User: What chemical problem does a binder face on this META domain-containing protein from Dyadobacter luteus?

Target sequence: MPQMDFLDASSSGMWHLSELETGPYGNRYWVKANGTAKDIRIILQDGTMLTSDSLQVCCAPKAYKIGNTLKDIPEPAAKYVNPACAVVQCENCSVWEMDLKGDQLIITYCKGEKFKYVRRQ

Starting 64-residue minibinder: NTAKIIEESEPITLSTKARLIREAKREFRKDRDVDAVLFRHGDQAFVVDLEGKMRSINGQRLRN

The two are predicted to dock like this:
């Protein structure tokens, strides 16, 4: 089977960390991140997620949940395999949620709090 | 209100957790606009909030 685009063009690309959710349960709010160039996510059209080092993010899930749809993520190509992840301990979760609203991408890593990214121009 | 990002020179572990929470509380005192501190080291990233609770980013856990 040919590998077609996993994500539509609107969700792939380079995303810069803009805000993170904080506050107590039931009274959450967004705070603006004093971001650096290192706080980016690069999402390839096949769903592979890279950090600023152009290697796969550690603890990458098996799928993204986008609305009510699960989108499977392939094993990363060898050039993206991140050896630093071999010593990282991961939460027991296989799905991260994604919510795309125009130029904003909100990622929920496992069952944790939300992180908001903006598309890099 | 903002989140301050701090790059750590050493791995973030259970043994460093209390120090990082203290560092975050000092940041909150220095700048009342800071409501969270994101500590980074390589691919590790952990956030400390105003209540002093630390949480992971990217689905990572603190190592023993």
């Amino acid at each position: 089977m040919p590998q077609m685009d996993f994500l539509d063009a609107s969700s792939s690309g380079m995303w810069h960390l803009s805000e993170l959710e904080t506050g107590p349960y039931g009274n959450r709010y967004w705070v603006k991140a004093n971001g650096t160039a290192k706080d980016i996510r690069i999402i390839l059209q096949d769903g592979t997620m890279l950090t600023s080092d152009s290697l796969q993010v550690c603890c990458a899930p098996k799928a993204y949940k986008i609305g009510n749809t699960l989108k499977d993520i392939p094993e990363p190509a060898a050039k993206y395999v991140n050896p630093a992840c071999a010593v990282v301990q991961c939460e027991n979760c296989s799905v991260w949620e994604m919510d795309l609203k125009g130029d904003q991408l909100i990622i929920t890593y496992c069952k944790g709090e939300k992180f908001k990214y903006v598309r890099r121009q | 209100n903002t989140a301050k990002i701090i790059e750590e020179s050493e791995p973030i572990t259970l043994s460093t957790k209390a120090r990082l929470i203290r560092e975050a509380k000092r940041e909150f005192r220095k700048d009342r606009d800071v409501d969270a501190v994101l500590f980074r080291h390589g691919d590790q990233a952990f956030v400390v909030d105003l209540e002093g609770k630390m949480r992971s980013i990217n689905g990572q856990r603190l190592r023993n």

Model: It has to match a mixed surface. The target's strands present hydrophobic L20, Y109 and F115 along with charged R41 and E113, while its loops offer the acids D39 and D53 and backbone groups around Q89 to E91. Covering the hydrophobic parts risks cutting polar groups off from water. All structures and binding effects here are computed, not measured.

User: Taking the starting binder as the current lead, does its loop change D43E do anything to binding at all?

Model: Yes, it is predicted to strengthen it. Both acids rest against target C58 and lie near the like-charged D53. Glutamate loses a hydrogen bond to target N82 in this model, while binder A3 gains contact with target A33 and loses a backbone bond to N34. The longer side chain may place its charge more comfortably, but the contacts give no clear reason. D43E is carried forward.

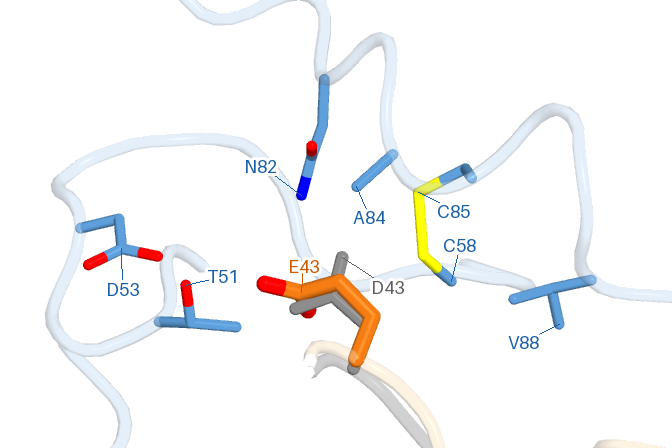
D43E near target D53, C58 and N82, with the old side chain gray, the new one orange and target residues blue. In every panel, a dashed line is a polar contact in that particular model; the text counts only contacts that most of the models share.

User: Is R61K, in the binder's tail, harmful or helpful to the complex?

Model: Neither; the prediction is roughly neutral. Lysine keeps the backbone hydrogen bond to target Q89 and lies along Q89, C90 and E91 as arginine does, so the guanidinium group seems dispensable. The current lead stays.

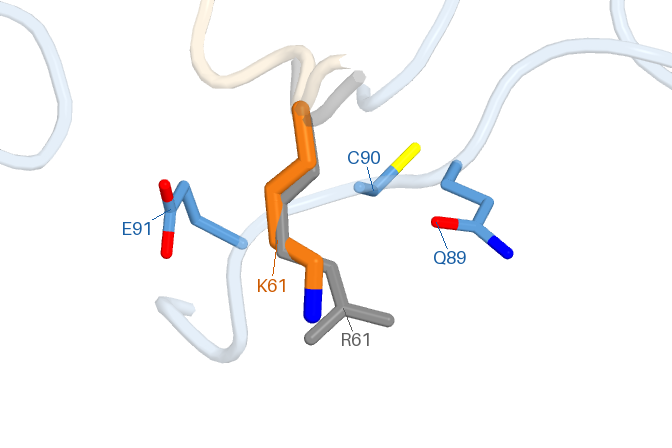
R61K beside target Q89, C90 and E91.

User: Claim: R55L, on the binder's fourth strand, and the current lead bind about equally. True or false?

Model: True, as modelled. Leucine still touches target E113, giving up the salt bridge to it but also removing a positive charge near target R28. Those effects may cancel. R55 is retained.

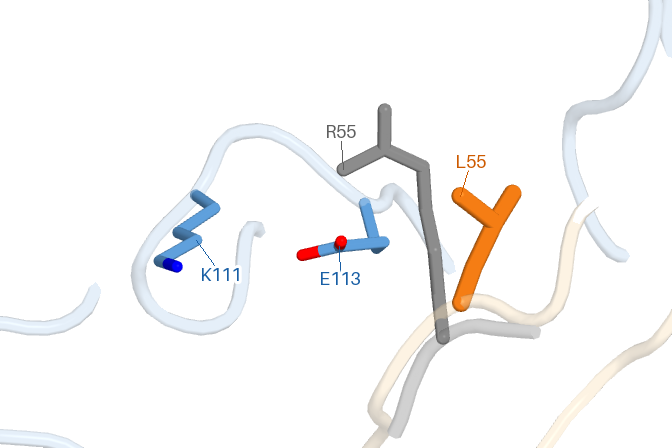
R55L with target K111 and E113.

User: Does V47A, on the third strand, improve binding?

Model: No, its computed effect is roughly neutral. Valine leans on target F115, whereas alanine makes no consistent target contact, suggesting that this hydrophobic contact contributes little. Valine stays.

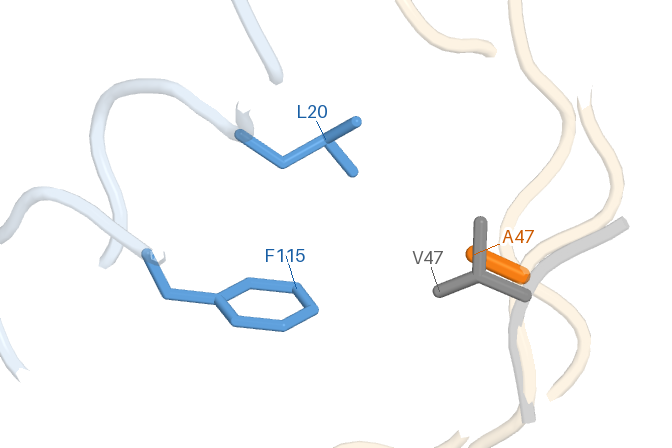
V47A opposite target L20 and F115.

User: Does I5L, on the first strand, make any difference?

Model: Not really, according to the prediction. Isoleucine only grazes target N34, G35 and D39, and leucine adds just a brush with T36. This polar loop probably offers neither isomer much to grip. The change is not kept.

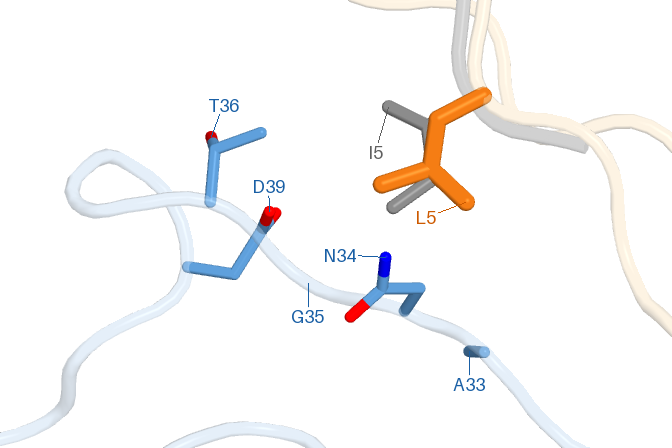
I5L near target N34, G35, T36 and D39.

User: Is the loop change I57E harmful or helpful?

Model: Helpful, in the model. Isoleucine sits against target Y109 and F115. Glutamate keeps the F115 contact and forms a salt bridge with target R41. Next door, binder N58 leaves target R41 and V57 and hydrogen bonds to the backbone of target C58. Glutamate plausibly suits a spot where an aromatic ring meets polar groups, its methylenes covering the ring and its tip finding a partner. The current lead becomes D43E/I57E.

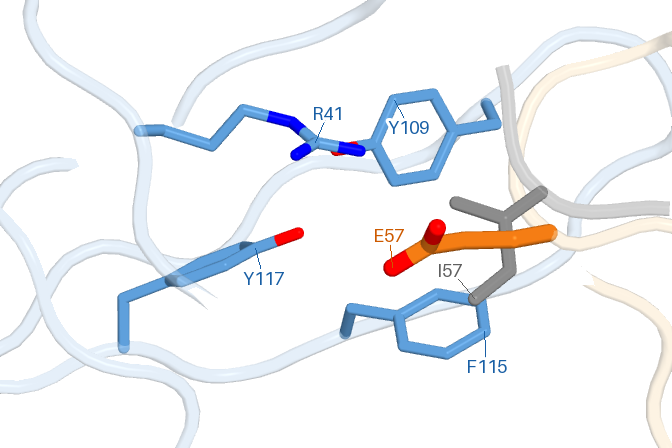
I57E among target R41, Y109, F115 and Y117.

User: Claim: the first-strand variant T2E binds about as well as the current lead. True or false?

Model: True, they are predicted to bind about equally. Either residue only skims target V31 and K32, and the new acid forms no salt bridge with that lysine. T2 remains.

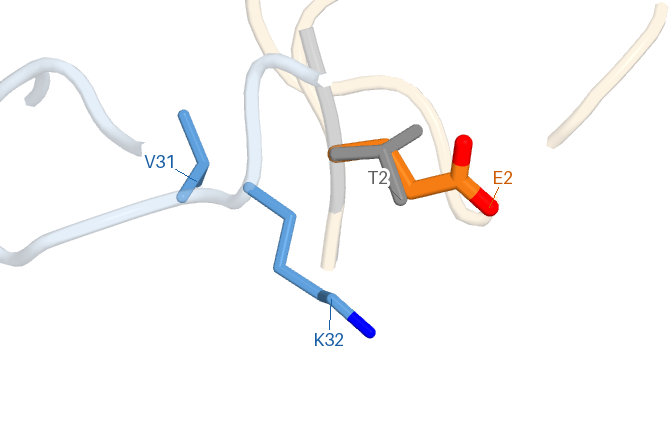
T2E beside target V31 and K32.

User: Does E57L improve binding?

Model: No, it makes predicted binding worse. Leucine keeps contact with target F115 but cannot pair with R41, and binder N58 switches from the target's C58 backbone to R41. Binder R55 gains a salt bridge with target E113, yet the variant still falls short. A purely hydrocarbon side chain seems a poorer match here, and E57 stays.

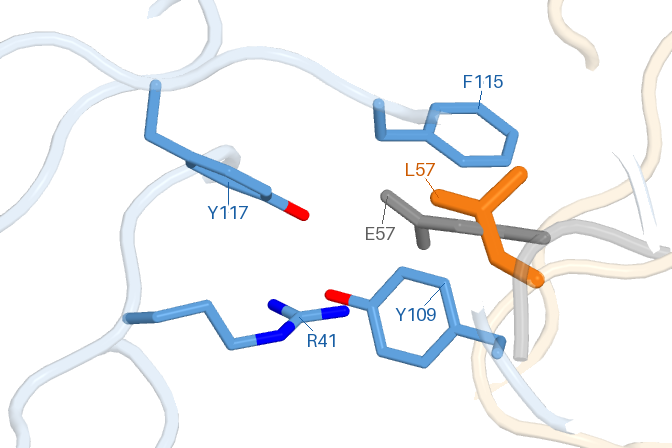
E57L with target R41, Y109, F115 and Y117.

User: Does A3G, on the first strand, affect binding at all?

Model: Yes, it is expected to weaken it. The backbone hydrogen bond to target K32 survives, but alanine's contacts with target L20 and A33 disappear. The methyl group probably fills a small hydrophobic space, and glycine may also loosen the strand. Alanine is kept.

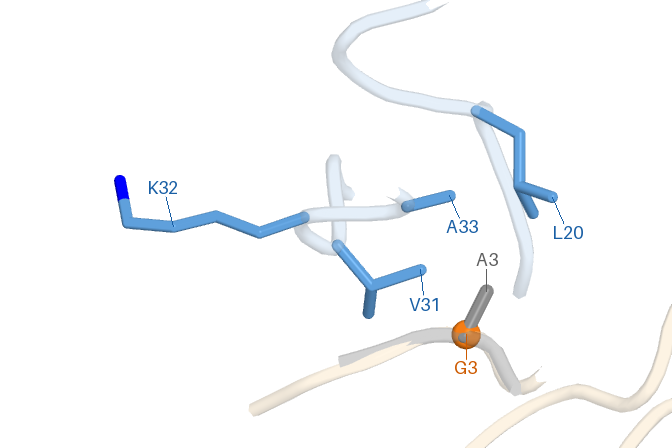
A3G facing target L20, V31, K32 and A33.

User: Is A36F, on the second strand, harmful or helpful?

Model: Very harmful, by prediction. Alanine lightly touches target L20 and T22, while phenylalanine presses on both and on V31. Elsewhere, binder A3 loses target L20, binder N58 loses target W96, and binder Q60 loses target C59. The ring probably wedges the surfaces apart, so it is not adopted.

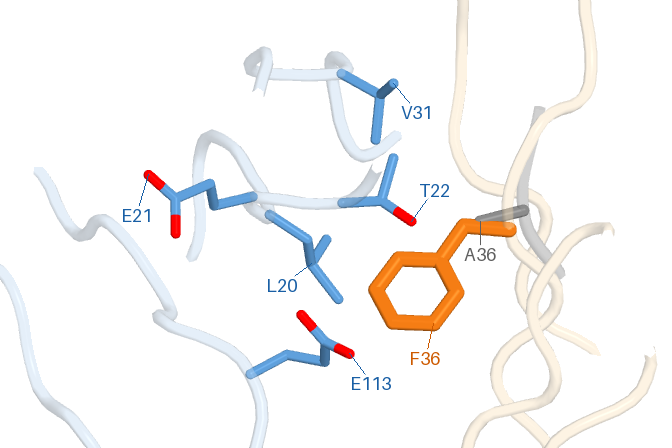
A36F against target L20, T22 and V31.

User: Claim: A3W and the current lead bind about equally. True or false?

Model: False; the variant is predicted to bind far worse. Tryptophan extends alanine's contacts to target L17, V31 and A37 and adds a backbone bond to N34. However, binder E57 now lies near the like-charged target D39, while also hydrogen bonding to target Y117. Making room for the indole may shift the whole binder. The current lead stands.

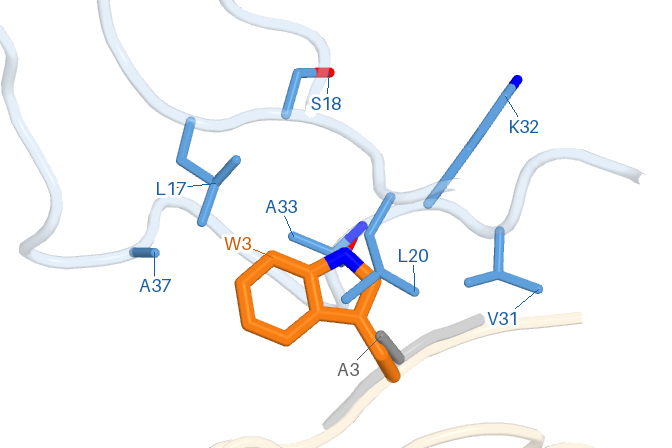
A3W among target L17, L20, V31, K32, A33 and A37.

User: Does A3I improve binding?

Model: No, modelled binding is far worse. Isoleucine keeps alanine's contacts and adds target V31, and binder E57 again moves toward target D39 and Y117. Taken with glycine and tryptophan, this suggests a space sized for a methyl group. A3 stays.

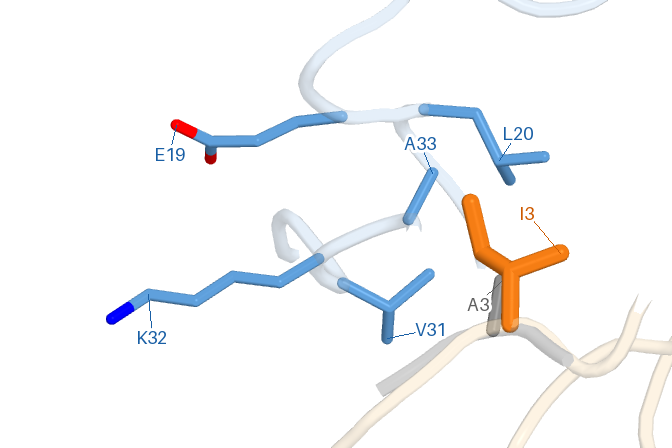
A3I with target L20, V31, K32 and A33.

User: Does E57Y do anything to binding?

Model: Yes, it weakens the predicted binding. Tyrosine touches target Y109 and F115 and hydrogen bonds to Y117, but the R41 salt bridge goes. So do binder N58's bond to the target's C58 backbone and binder Q60's contact with target C59. The rigid ring may disturb the binder's loop, and it is set aside.

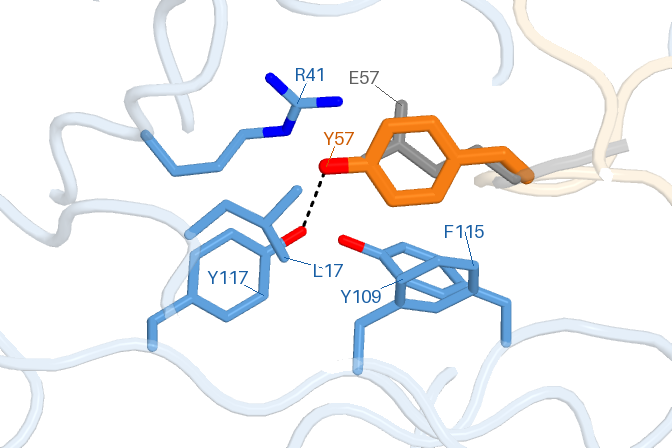
E57Y among target R41, Y109, F115 and Y117.

User: Is E57Q harmful or helpful?

Model: Neither; it is computed to be roughly neutral. Glutamine also lacks the R41 salt bridge, and it too touches target Y109 and F115 and hydrogen bonds to Y117. The charge therefore looks optional, provided the side chain is slim and flexible with a polar tip. The current lead keeps E57.

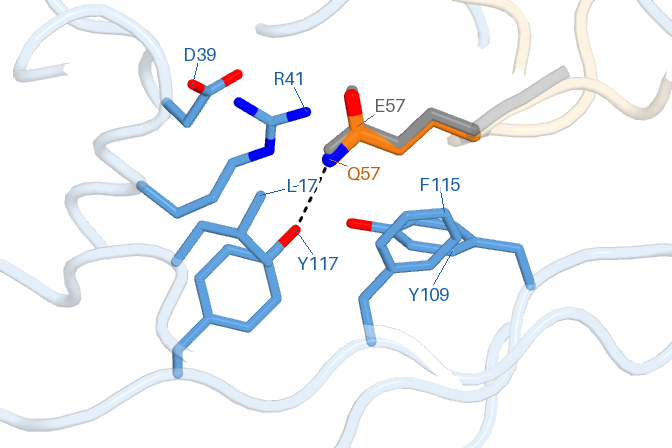
E57Q near target R41, Y109, F115 and Y117.

User: Claim: the loop variant E51Q matches the current lead in binding. True or false?

Model: True, the predictions are about equal. Glutamate just grazes target P24, and glutamine grazes G23 as well, so this charge seems to matter little. Binder R63 loses its hold on target V87 without evident cost. E51 is retained.

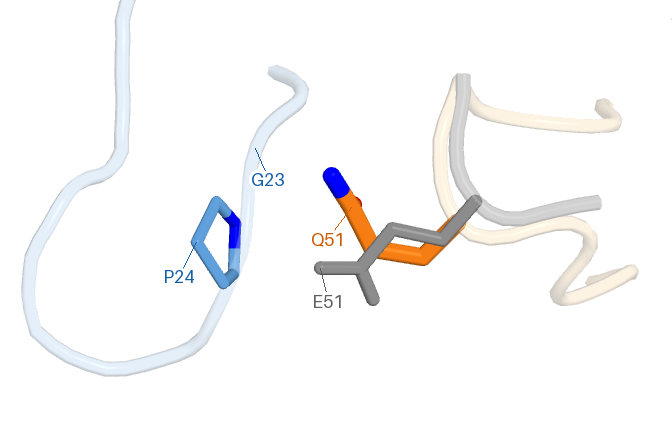
E51Q beside target G23 and P24.

User: Does Q60Y, in the tail, improve binding?

Model: No, binding is predicted to worsen. Tyrosine keeps glutamine's contacts with target C59 and V88 and adds C58, while binder E57 gains a hydrogen bond to target Y117. These gains do not explain the decline, though the ring may fit poorly between the target's loops. Q60 stays.

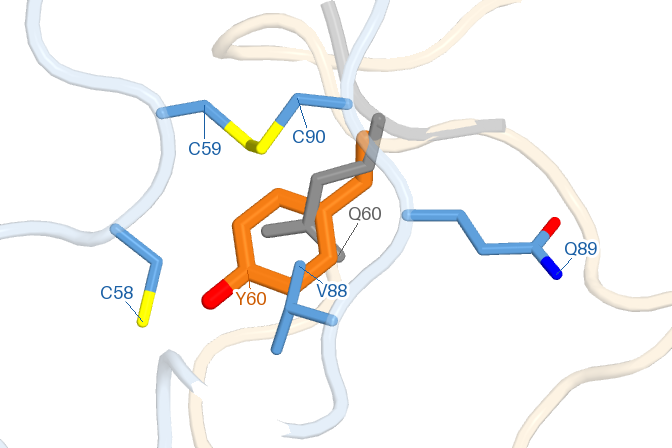
Q60Y against target C58, C59 and V88.

User: Does S56I, on the fourth strand, have any effect?

Model: Yes, it greatly weakens binding in the model. Serine hardly meets target E113, whereas isoleucine pushes against target E91. Binder E57 loses its salt bridge to target R41, and binder N58 trades the target's C58 backbone and W96 for R41. The branched side chain probably displaces the adjoining loop, a cost that a new salt bridge from binder R55 to target E113 does not offset. Serine remains.

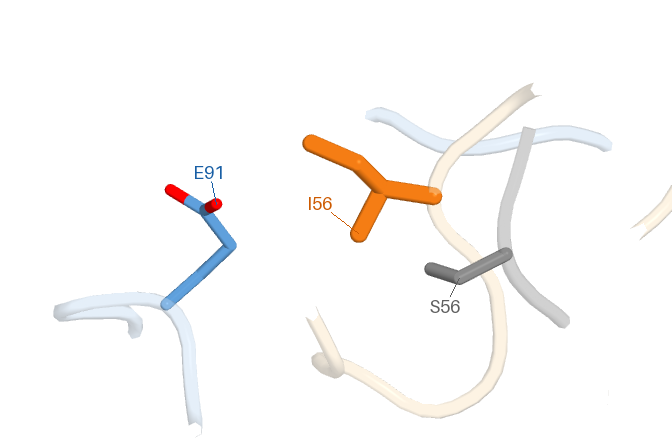
S56I next to target E91.

User: Is E57P harmful or helpful?

Model: Harmful, as predicted binding drops. Proline touches target Y109 and F115 but has no polar tip for R41 or Y117, and binder Q60 loses target C59. Its ring may also constrain the loop. The change is not carried forward.

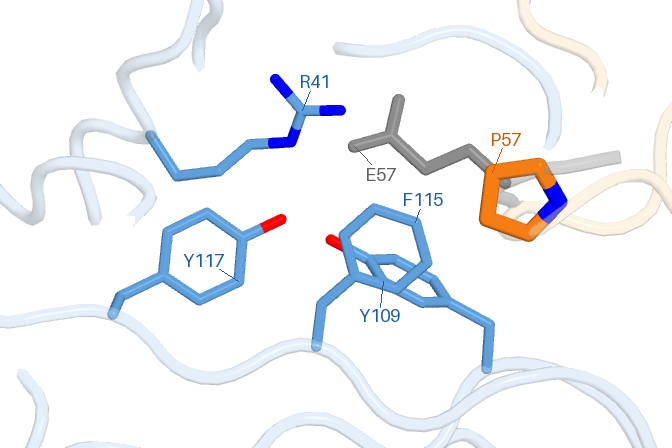
E57P with target R41, Y109, F115 and Y117.

User: Which design comes out best overall?

Model: D43E/I57E, which is predicted to bind far better than the starting design, with a confidently modelled interface. In this model E43 does hydrogen bond to target N82, so the earlier loss of that bond is uncertain.

Final sequence: NTAKIIEESEPITLSTKARLIREAKREFRKDRDVDAVLFRHGEQAFVVDLEGKMRSENGQRLRN

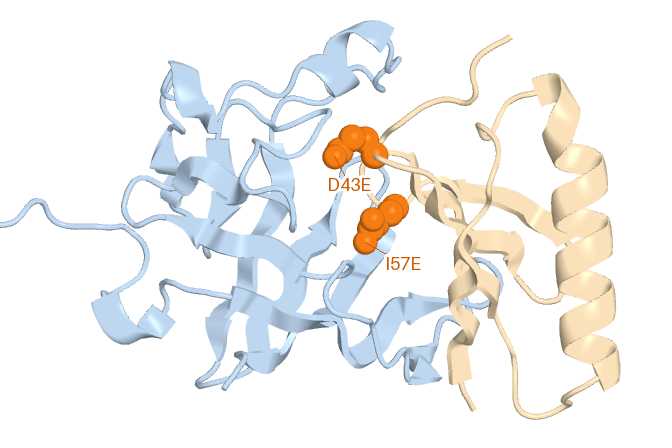
The whole final complex, with the target pale blue, the binder pale orange and the changed side chains E43 and E57 as orange spheres.

User: What does this target want from a binder?

Model: The predictions favor an interface held by backbone hydrogen bonds at both ends: binder N1 and A3 to target K32, and binder N58, G59, R61 and R63 to target C58, E91, Q89 and V87 respectively.

Among side chains, they favor alanine at binder position 3, against target L20 and A33, and glutamate over aspartate at 43. Position 57 does best with glutamate or glutamine, able to cover target F115 while reaching R41 or Y117. Binder positions 2, 5, 47, 51, 55 and 61 tolerate the single changes tried.

The predictions disfavor glycine or bulk at 3, large replacements for binder A36, S56 and Q60, and hydrocarbon or aromatic side chains at 57. On this surface, added contact from a bigger residue repeatedly comes with weaker predicted binding, probably because it disturbs the fit elsewhere.